Target, RNA 2',3'-cyclic phosphodiesterase from a Chitinivibrionales bacterium (possibly one domain of it): MARLFIAIDFPQDVKEHIANACYGVSSARWVPMEQIHLTLRFIGETDNTTYNAVVDALDSVHGESFSLQLSGAGHFPPRGKPRVLWLGIKPQPLLISLQRNIEEALERAGVERERRKFSPHVTVARLRERTRGADIIPFLSVNGLFSAGPISVTEFHLYSSILKPEGAIHRIEQTFSLAPEG
Starting binder, a 69-residue minibinder: QSTLEKIFEKRLKEFPSNLPKAMQNFIEEWKKLGGDDPEEFAEKFEKAFKMLVRKFFEDFLKELEELRR

Computed backbone of the complex, before any changes:
Amino acid sequence: MARLFIAIDFPQDVKEHIANACYGVSSARWVPMEQIHLTLRFIGETDNTTYNAVVDALDSVHGESFSLQLSGAGHFPPRGKPRVLWLGIKPQPLLISLQRNIEEALERAGVERERRKFSPHVTVARLRERTRGADIIPFLSVNGLFSAGPISVTEFHLYSSILKPEGAIHRIEQTFSLAPEG
Amino acid sequence: QSTLEKIFEKRLKEFPSNLPKAMQNFIEEWKKLGGDDPEEFAEKFEKAFKMLVRKFFEDFLKELEELRR
Repeated sequence: MARLFIAIDFPQDVKEHIANACYGVSSARWVPMEQIHLTLRFIGETDNTTYNAVVDALDSVHGESFSLQLSGAGHFPPRGKPRVLWLGIKPQPLLISLQRNIEEALERAGVERERRKFSPHVTVARLRERTRGADIIPFLSVNGLFSAGPISVTEFHLYSSILKPEGAIHRIEQTFSLAPEG
Repeated sequence: QSTLEKIFEKRLKEFPSNLPKAMQNFIEEWKKLGGDDPEEFAEKFEKAFKMLVRKFFEDFLKELEELRR
């Protein structure tokens, strides 16, 4: 029943900075500030046995703390009708390693391996069907210069998500710490 | 020279480099996502410019607030 995902949360001041950039597309459904995050892996619905195995496996994930730099903006899909607006993340090898370690742990817990390549980004909007390509150009133009950081990452979370008529509700199920930078 | 004036002048010196970059971004995105209507081009260009100016003043005010804290 619970829809699960693994993500990195941001400090409040970073979320406010991101939220201040979230305008200029009237047909956008902007992500609420409190739900802005960097998804590491979407899992979906699980039964209790799988849920417990996921929590246990994630406890074994190790990694060092690192810093992130948010940079630029884009959209998904990269070709065709835009559906999602996002803010970019500068390449960070430790983020890639962490995500890989999480995938390996989830596979040991019986979660099917994600086939899509990990593309680090921060989703800021989902676009309504009526949105035209030209409608998002001003946002992309200005936010191609977006910058926020360095952002210290010392932990990641397992979240559950419940859809309500007024939007999703996210809850932290478990928090996992990263080792101090050495 | 006041703190306000120093911060404003610093931000103003940076604005000349941000404007060409934002406008280059606009042209690149227009090639991918825009059509061939010159009136729509002008409308979206003006909107991008207004958003860039708004961002300039938001950044300026944020820096002032951080110094007062």

Every structure and every binding outcome in these notes was computed; nothing was measured at the bench.

The binder met the target with two helices. Helix 1 ran along the target's 133–145 stretch, where Ile137, Leu140 and Leu145 offered a greasy surface and Ser141 a polar spot. There the binder's Phe26, Trp30 and Leu33 made mostly nonpolar contact, while Asn25 hydrogen-bonded to the backbone of the target's Ser141. Helix 2 brought charge and more packing: Glu40 paired with the target's Arg132, Lys44 with its Asp135, and Met51 sat against its Tyr23, Gly24 and Pro138. Further along helix 2, the binder neared the target's His17 and Asn20. Each mutant below was compared with the working design, meaning the best one so far.

## Trial 1: Lys62 to Arg

The mutation was Lys62 to Arg, on helix 2. The old lysine made only marginal contact with the target's His17.

Lys62 to Arg on the binder: predicted binding was up against the working design. Arg62 lay against His17 and hydrogen-bonded to it. The longer, still positive side chain probably reached the histidine better. Arg62 was carried forward.

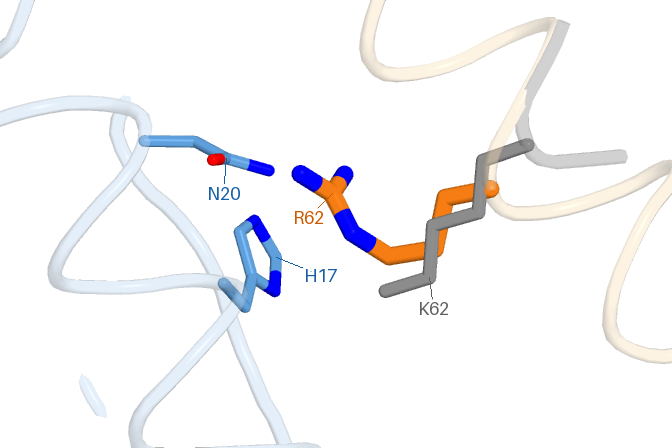
Close-up of Lys62 to Arg, old side chain gray, new one orange, and the target's His17 and Asn20 blue. Throughout, dashed lines are the polar contacts of just the one model drawn; the discussion ignores those that don't recur across predictions.

## Trial 2: Leu33 to Gln with Arg62 to Leu

This mutant carried two mutations. Leu33, on helix 1, packed against the target's His75, Gly133, Ile136 and Ile137, and its backbone hydrogen-bonded to that of Ala134. Arg62 held the His17 contact just described.

Curator note: with both mutations in place, the binder was predicted to bind the target much worse. Gln33 kept only Gly133 and Ile137, and Leu62 touched His17 without a hydrogen bond. A polar side chain among isoleucines and a lost polar contact could each have hurt; the pair does not say which mattered more. The working design stayed.

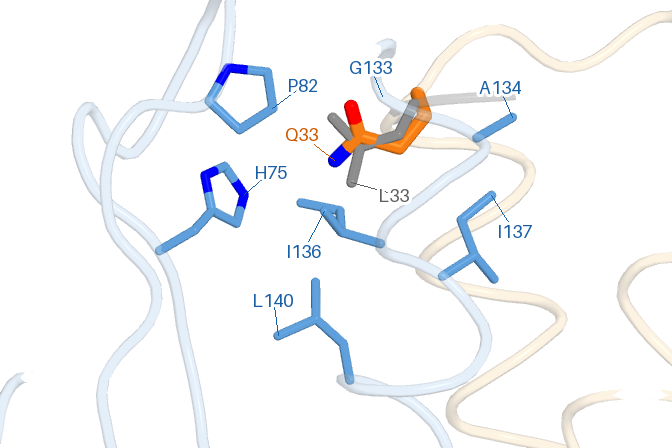
Close-up of Leu33 to Gln, with the target's Gly133, Ala134, Ile136 and Ile137 among the residues drawn.

## Trial 3: Leu33 to Ile

Here Leu33 alone was changed, to isoleucine, starting from the same contacts with His75, Gly133, Ile136 and Ile137.

Scored Leu33 to Ile. Predicted verdict: neutral, about level with the working design. Ile33 touched Gly133, Ala134 and Ile137 but lost the backbone hydrogen bond to Ala134. Keeping a nonpolar side chain of the same size probably preserved most of what the site needed. The mutation was not kept.

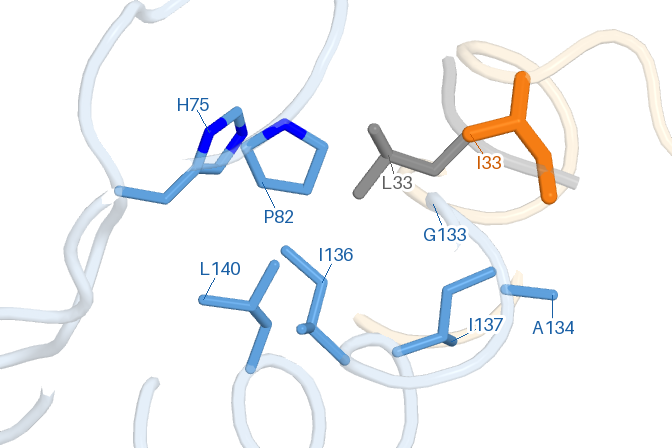
Close-up of Leu33 to Ile, with the target's Gly133, Ala134, Ile136 and Ile137 among the residues drawn.

## Trial 4: Asn18 to Asp with Glu29 to Tyr

Both mutations were on helix 1. Asn18 rested on the target's Leu145, near the start of the helix. Glu29 lay over the target's Ile137 and Leu140, an acid on a greasy patch.

Looked at this mutant today. Predicted call: enhances binding. Asp18 still touched Leu145, and Tyr29 covered the same Ile137 and Leu140. Elsewhere, the binder's Lys32 gained a hydrogen bond to the backbone of the target's Pro78, while backbone hydrogen bonds from Ala22 and Met51 disappeared. An aromatic ring should suit the two nonpolar residues better than a charge, but the mutations came together, so the credit stays shared. Both were carried forward.

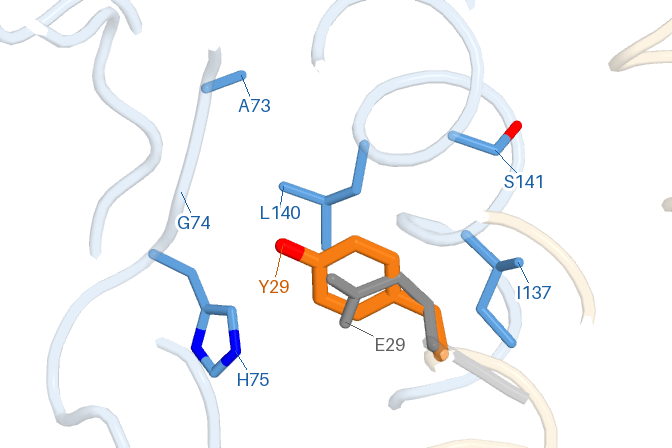
Close-up of Glu29 to Tyr, with the target's Ile137, Leu140 and Ser141 among the residues drawn.

## Trial 5: Ala48 to Leu with Leu52 to Glu

Both mutations were on helix 2. Ala48 sat against the target's Pro138, and Leu52 against its Val142.

Predicted binding change for the pair: decrease, and a large one. Leu48 made only slight contact with Pro138, Ser141 and Val142, and Glu52 still lay on Val142. The binder's Lys32 also lost its hydrogen bonds to the target's His75 and the Pro78 backbone. A charge placed on a valine is a likely burden, though the larger Leu48 may have contributed. The working design was unchanged.

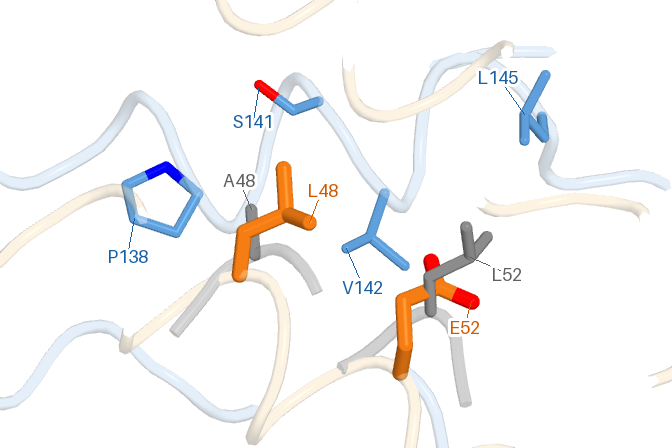
Close-up of Ala48 to Leu and Leu52 to Glu, with the target's Pro138, Ser141, Val142 and Leu145.

## Trial 6: Glu65 to Arg

Glu65, near the far end of helix 2, had no lasting contact with the target.

Glu65 to Arg on the binder: predicted binding was flat against the working design. Arg65 found no steady partner either, so even a reversal of charge had little to act on. The mutation was not adopted.

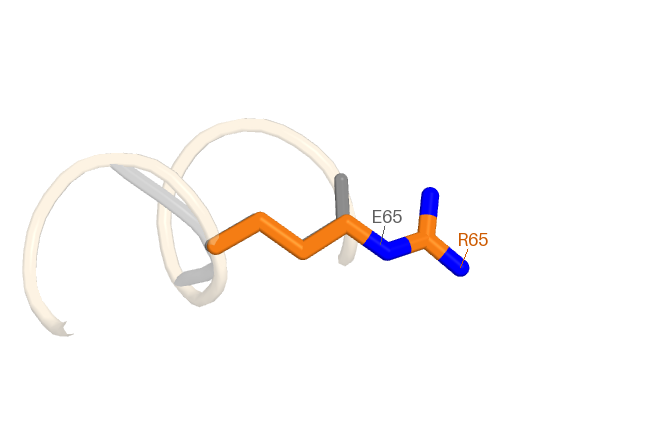
Close-up of Glu65 to Arg, with no target residue close enough to be drawn.

## Trial 7: Trp30 to Tyr with Leu33 to Ile

Two helix 1 mutations were made together. Trp30 packed on the target's Ile137; Leu33 covered Gly133, Ile136 and Ile137 and kept its backbone hydrogen bond to Ala134.

Curator note: with both in place, the binder was predicted to bind the target worse. Tyr30 still met Ile137, and Ile33 touched Gly133, Ala134 and Ile137. Since Leu33 to Ile had been neutral by itself in an earlier background, suspicion falls on the smaller ring at position 30, without proof. Neither mutation was kept.

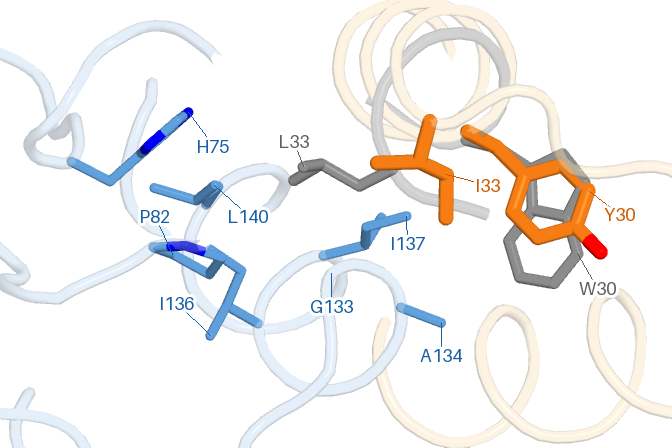
Close-up of Trp30 to Tyr and Leu33 to Ile, with the target's Gly133, Ala134, Ile136 and Ile137 among the residues drawn.

## Trial 8: Arg54 to Val

Arg54, on helix 2, lay against the target's Tyr23.

Scored Arg54 to Val. Predicted verdict: neutral. Val54 only grazed Tyr23, so the arginine's contact there probably contributed little. Arg54 remained in the working design.

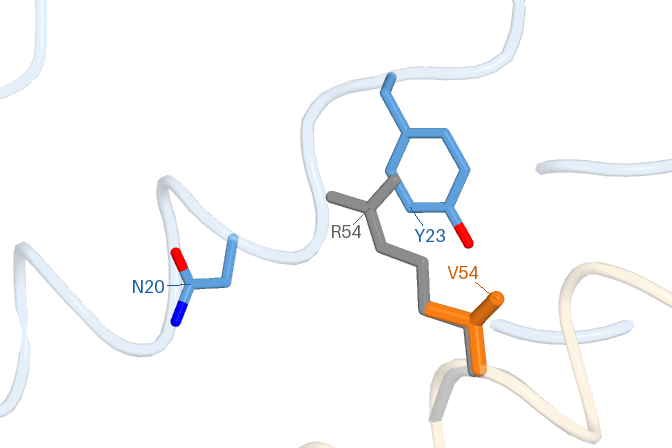
Close-up of Arg54 to Val, with the target's Asn20 and Tyr23.

## Trial 9: Lys55 to Phe

Lys55, on helix 2, lay along the target's Val142 and Leu145.

Looked at Lys55 to Phe today. Predicted call: reduces binding. Phe55 kept both neighbors and added the target's Phe146, while the binder's Phe26 gained a backbone hydrogen bond to Ser141. The contacts do not explain the loss; more greasy contact simply did not bring a better prediction. Lys55 stayed.

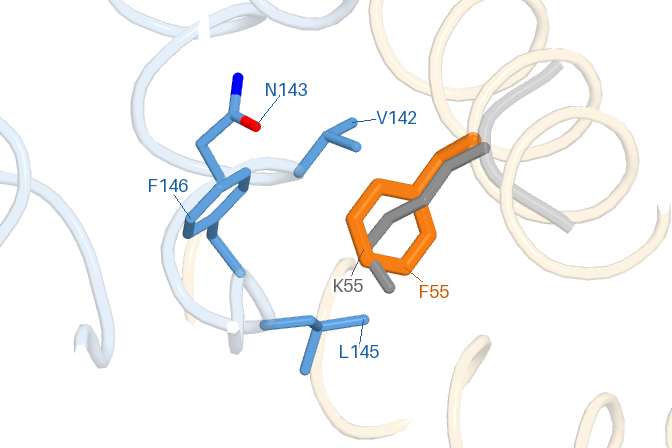
Close-up of Lys55 to Phe, with the target's Val142, Asn143, Leu145 and Phe146.

## Trial 10: Asn25 to Arg with Phe60 to Tyr

Asn25, on helix 1, touched the target's Ser141 and hydrogen-bonded to its backbone. Phe60, on helix 2, had no steady target contact.

Predicted binding change for the pair: none to speak of. Arg25 hydrogen-bonded to the backbones of the target's Ala73 and Leu140 and touched Gly144, while Tyr60 remained without a partner. New polar contacts at position 25 probably made up for the old one. The working design did not change.

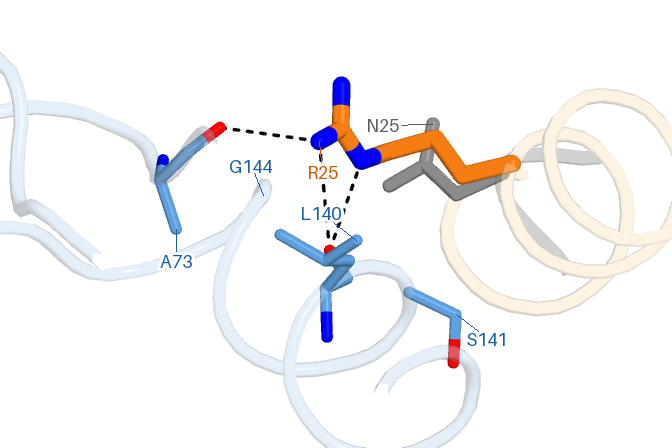
Close-up of Asn25 to Arg, with the target's Ala73, Leu140, Ser141 and Gly144.

## Trial 11: Phe26 to Val with Ala48 to Met

Phe26, on helix 1, packed against the target's Ile137 and Ser141. Ala48, on helix 2, sat on its Pro138.

Phe26 to Val and Ala48 to Met on the binder: predicted binding was flat against the working design. Val26 kept only a backbone hydrogen bond to Ser141, while Met48 reached Val142 as well as Pro138. The added contact on helix 2 may have offset the ring lost on helix 1, but the pair cannot show that. Neither mutation was adopted.

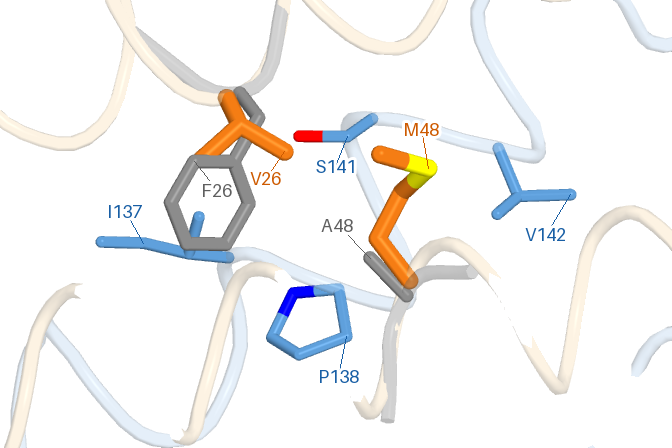
Close-up of Phe26 to Val and Ala48 to Met, with the target's Ile137, Pro138, Ser141 and Val142.

## Trial 12: Arg62 to Tyr

Arg62 was the side chain gained in the first trial, touching the target's His17 and hydrogen-bonded to it.

Curator note: with Arg62 to Tyr in place, the binder was predicted to bind the target worse. Tyr62 still lay on His17 but made no hydrogen bond, although Met51 and Lys55 each gained one elsewhere. Contact alone seems not to have replaced the arginine's polar, charged reach. Arg62 was retained.

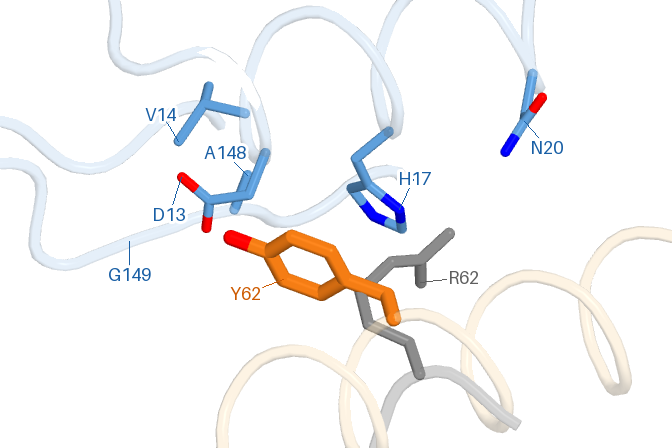
Close-up of Arg62 to Tyr, with the target's His17 and Asn20 among the residues drawn.

## Trial 13: Lys32 to Asp with Lys44 to Tyr

Lys32, on helix 1, hydrogen-bonded to the target's His75 and to the backbone of Pro78. Lys44, on helix 2, formed a salt bridge with Asp135 and touched Ala134 and Pro138, despite sitting near the like-charged Arg132.

Scored the pair. Predicted verdict: loss. Asp32 had no steady contact. Tyr44 hydrogen-bonded to Arg132 and Asp135 and still covered Ala134 and Pro138, but the salt bridge was gone. Losing two positive charges and their partners is a plausible cause, with the shares unknown. Both lysines stayed.

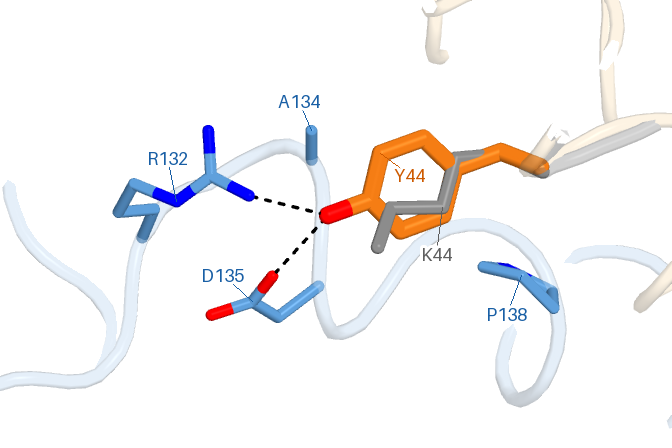
Close-up of Lys44 to Tyr, with the target's Arg132, Ala134, Asp135 and Pro138.

## Trial 14: Ala48 to Met

Ala48 was changed alone this time, from its small contact with the target's Pro138.

Looked at Ala48 to Met today. Predicted call: does nothing to binding. Met48 touched Pro138 and Val142, and the binder's Phe26 and Met51 gained backbone hydrogen bonds to Ser141 and Tyr23. The site evidently had room for a longer nonpolar side chain, but the extra contacts earned no predicted advantage. Ala48 stayed.

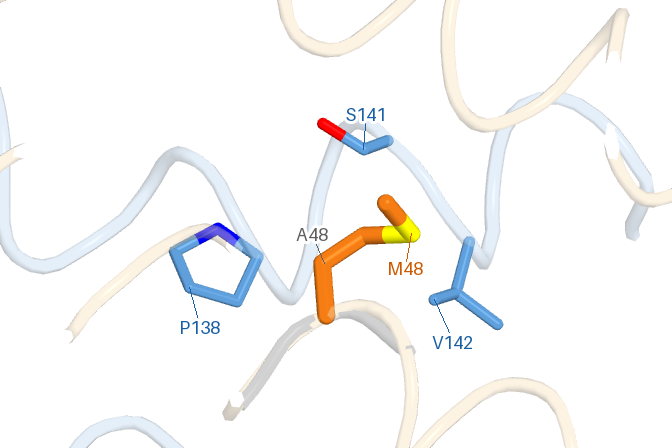
Close-up of Ala48 to Met, with the target's Pro138, Ser141 and Val142.

## Trial 15: Met51 to Leu with Arg62 to Trp

Met51, on helix 2, packed against the target's Tyr23, Gly24, Pro138 and Val142. Arg62 held His17.

Predicted binding change for the pair: decrease, again a large one. The model could not place this mutant reliably on the target, so there are no new contacts to read and no way to divide the blame. The working design stood.

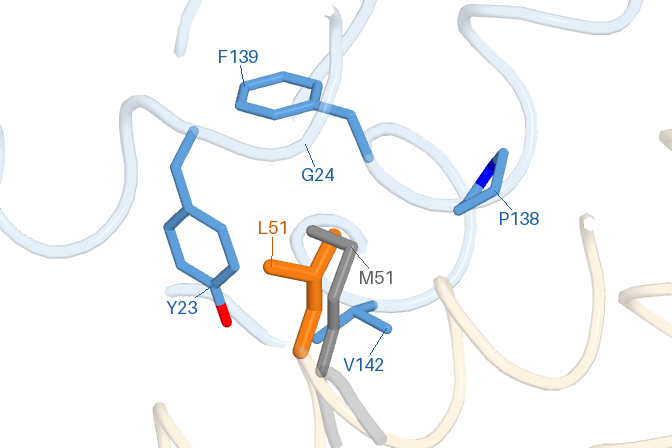
Close-up of Met51 to Leu, the mutant laid onto the earlier design's pose, with the target's Tyr23, Gly24, Pro138, Phe139 and Val142.

## Trial 16: Asn25 to Arg

Asn25 was changed without a companion, from its contact and backbone hydrogen bond at the target's Ser141.

Asn25 to Arg on the binder: predicted binding was flat against the working design. Arg25 hydrogen-bonded to the backbones of Ala73 and Leu140 and touched Ser141 and Gly144. One set of polar contacts appears to have been traded for another. Asn25 was kept.

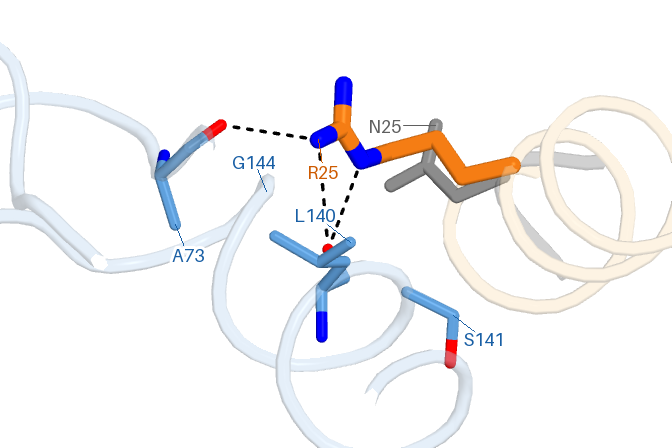
Close-up of Asn25 to Arg, with the target's Ala73, Leu140, Ser141 and Gly144.

## Trial 17: Lys32 to Asn with Arg54 to Phe

Lys32 again began with its hydrogen bonds to the target's His75 and the Pro78 backbone, and Arg54 with its contact on Tyr23.

Curator note: with both mutations in place, the binder was predicted to bind the target worse. Asn32 had no steady contact, while Phe54 still lay on Tyr23. The shorter, uncharged Asn32 is the likelier culprit, but Phe54 was never tested alone. Neither was carried forward.

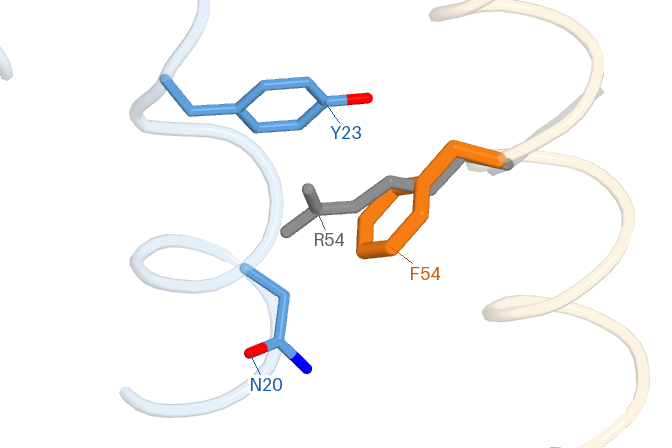
Close-up of Arg54 to Phe, with the target's Asn20 and Tyr23.

## Trial 18: Leu61 to Lys

Leu61, on helix 2, had no steady contact with the target.

Scored Leu61 to Lys. Predicted verdict: neutral. Lys61 found no partner either, which fits a position outside the interface. Leu61 stayed.

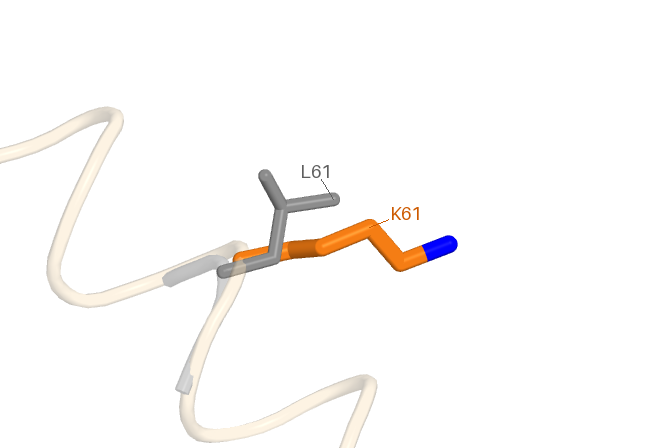
Close-up of Leu61 to Lys, with no target residue close enough to be drawn.

## The best design

The best design was the one from the fourth trial, carrying Asp18, Tyr29 and Arg62. It was predicted to bind better than the start, with a confidently modelled interface: QSTLEKIFEKRLKEFPSDLPKAMQNFIEYWKKLGGDDPEEFAEKFEKAFKMLVRKFFEDFLRELEELRR

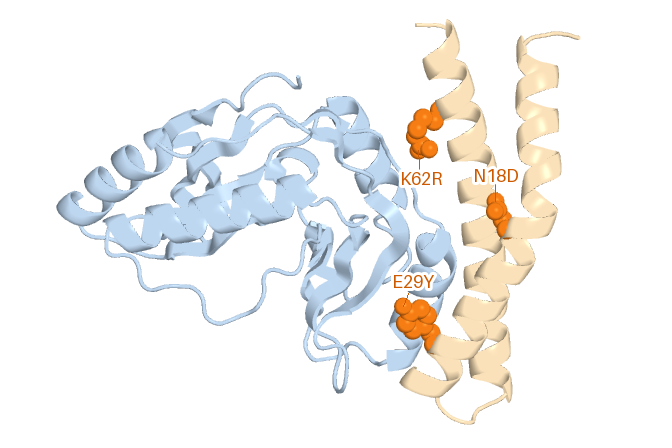
The whole final complex, target pale blue and binder pale orange, with the side chains that differ from the start as orange spheres.

## What this target wants from a binder

On helix 1, the predictions favored a nonpolar face against the target's Ile136, Ile137 and Leu140. Leucine or isoleucine served at position 33, and the trials leaned toward keeping tryptophan at 30. Tyrosine at 29 arrived in a winning pair, so its own share is unproven. Position 25 accepted asparagine or arginine, each finding polar contacts near Ser141.

On helix 2, arginine was favored at 62, where it could hydrogen-bond to His17; lysine and tyrosine both fared worse there. Lysine was favored over phenylalanine at 55. Position 48 took alanine or methionine equally well. Lysines at 32 and 44 looked worth keeping for His75, Pro78 and Asp135, though each was tested only in pairs.

The predictions advised against polar or acidic side chains facing the greasy patches, as at 33 and 52, with the doubt that those losses also came from pairs. They offered little reason to spend mutations on 61 or 65, which never met the target.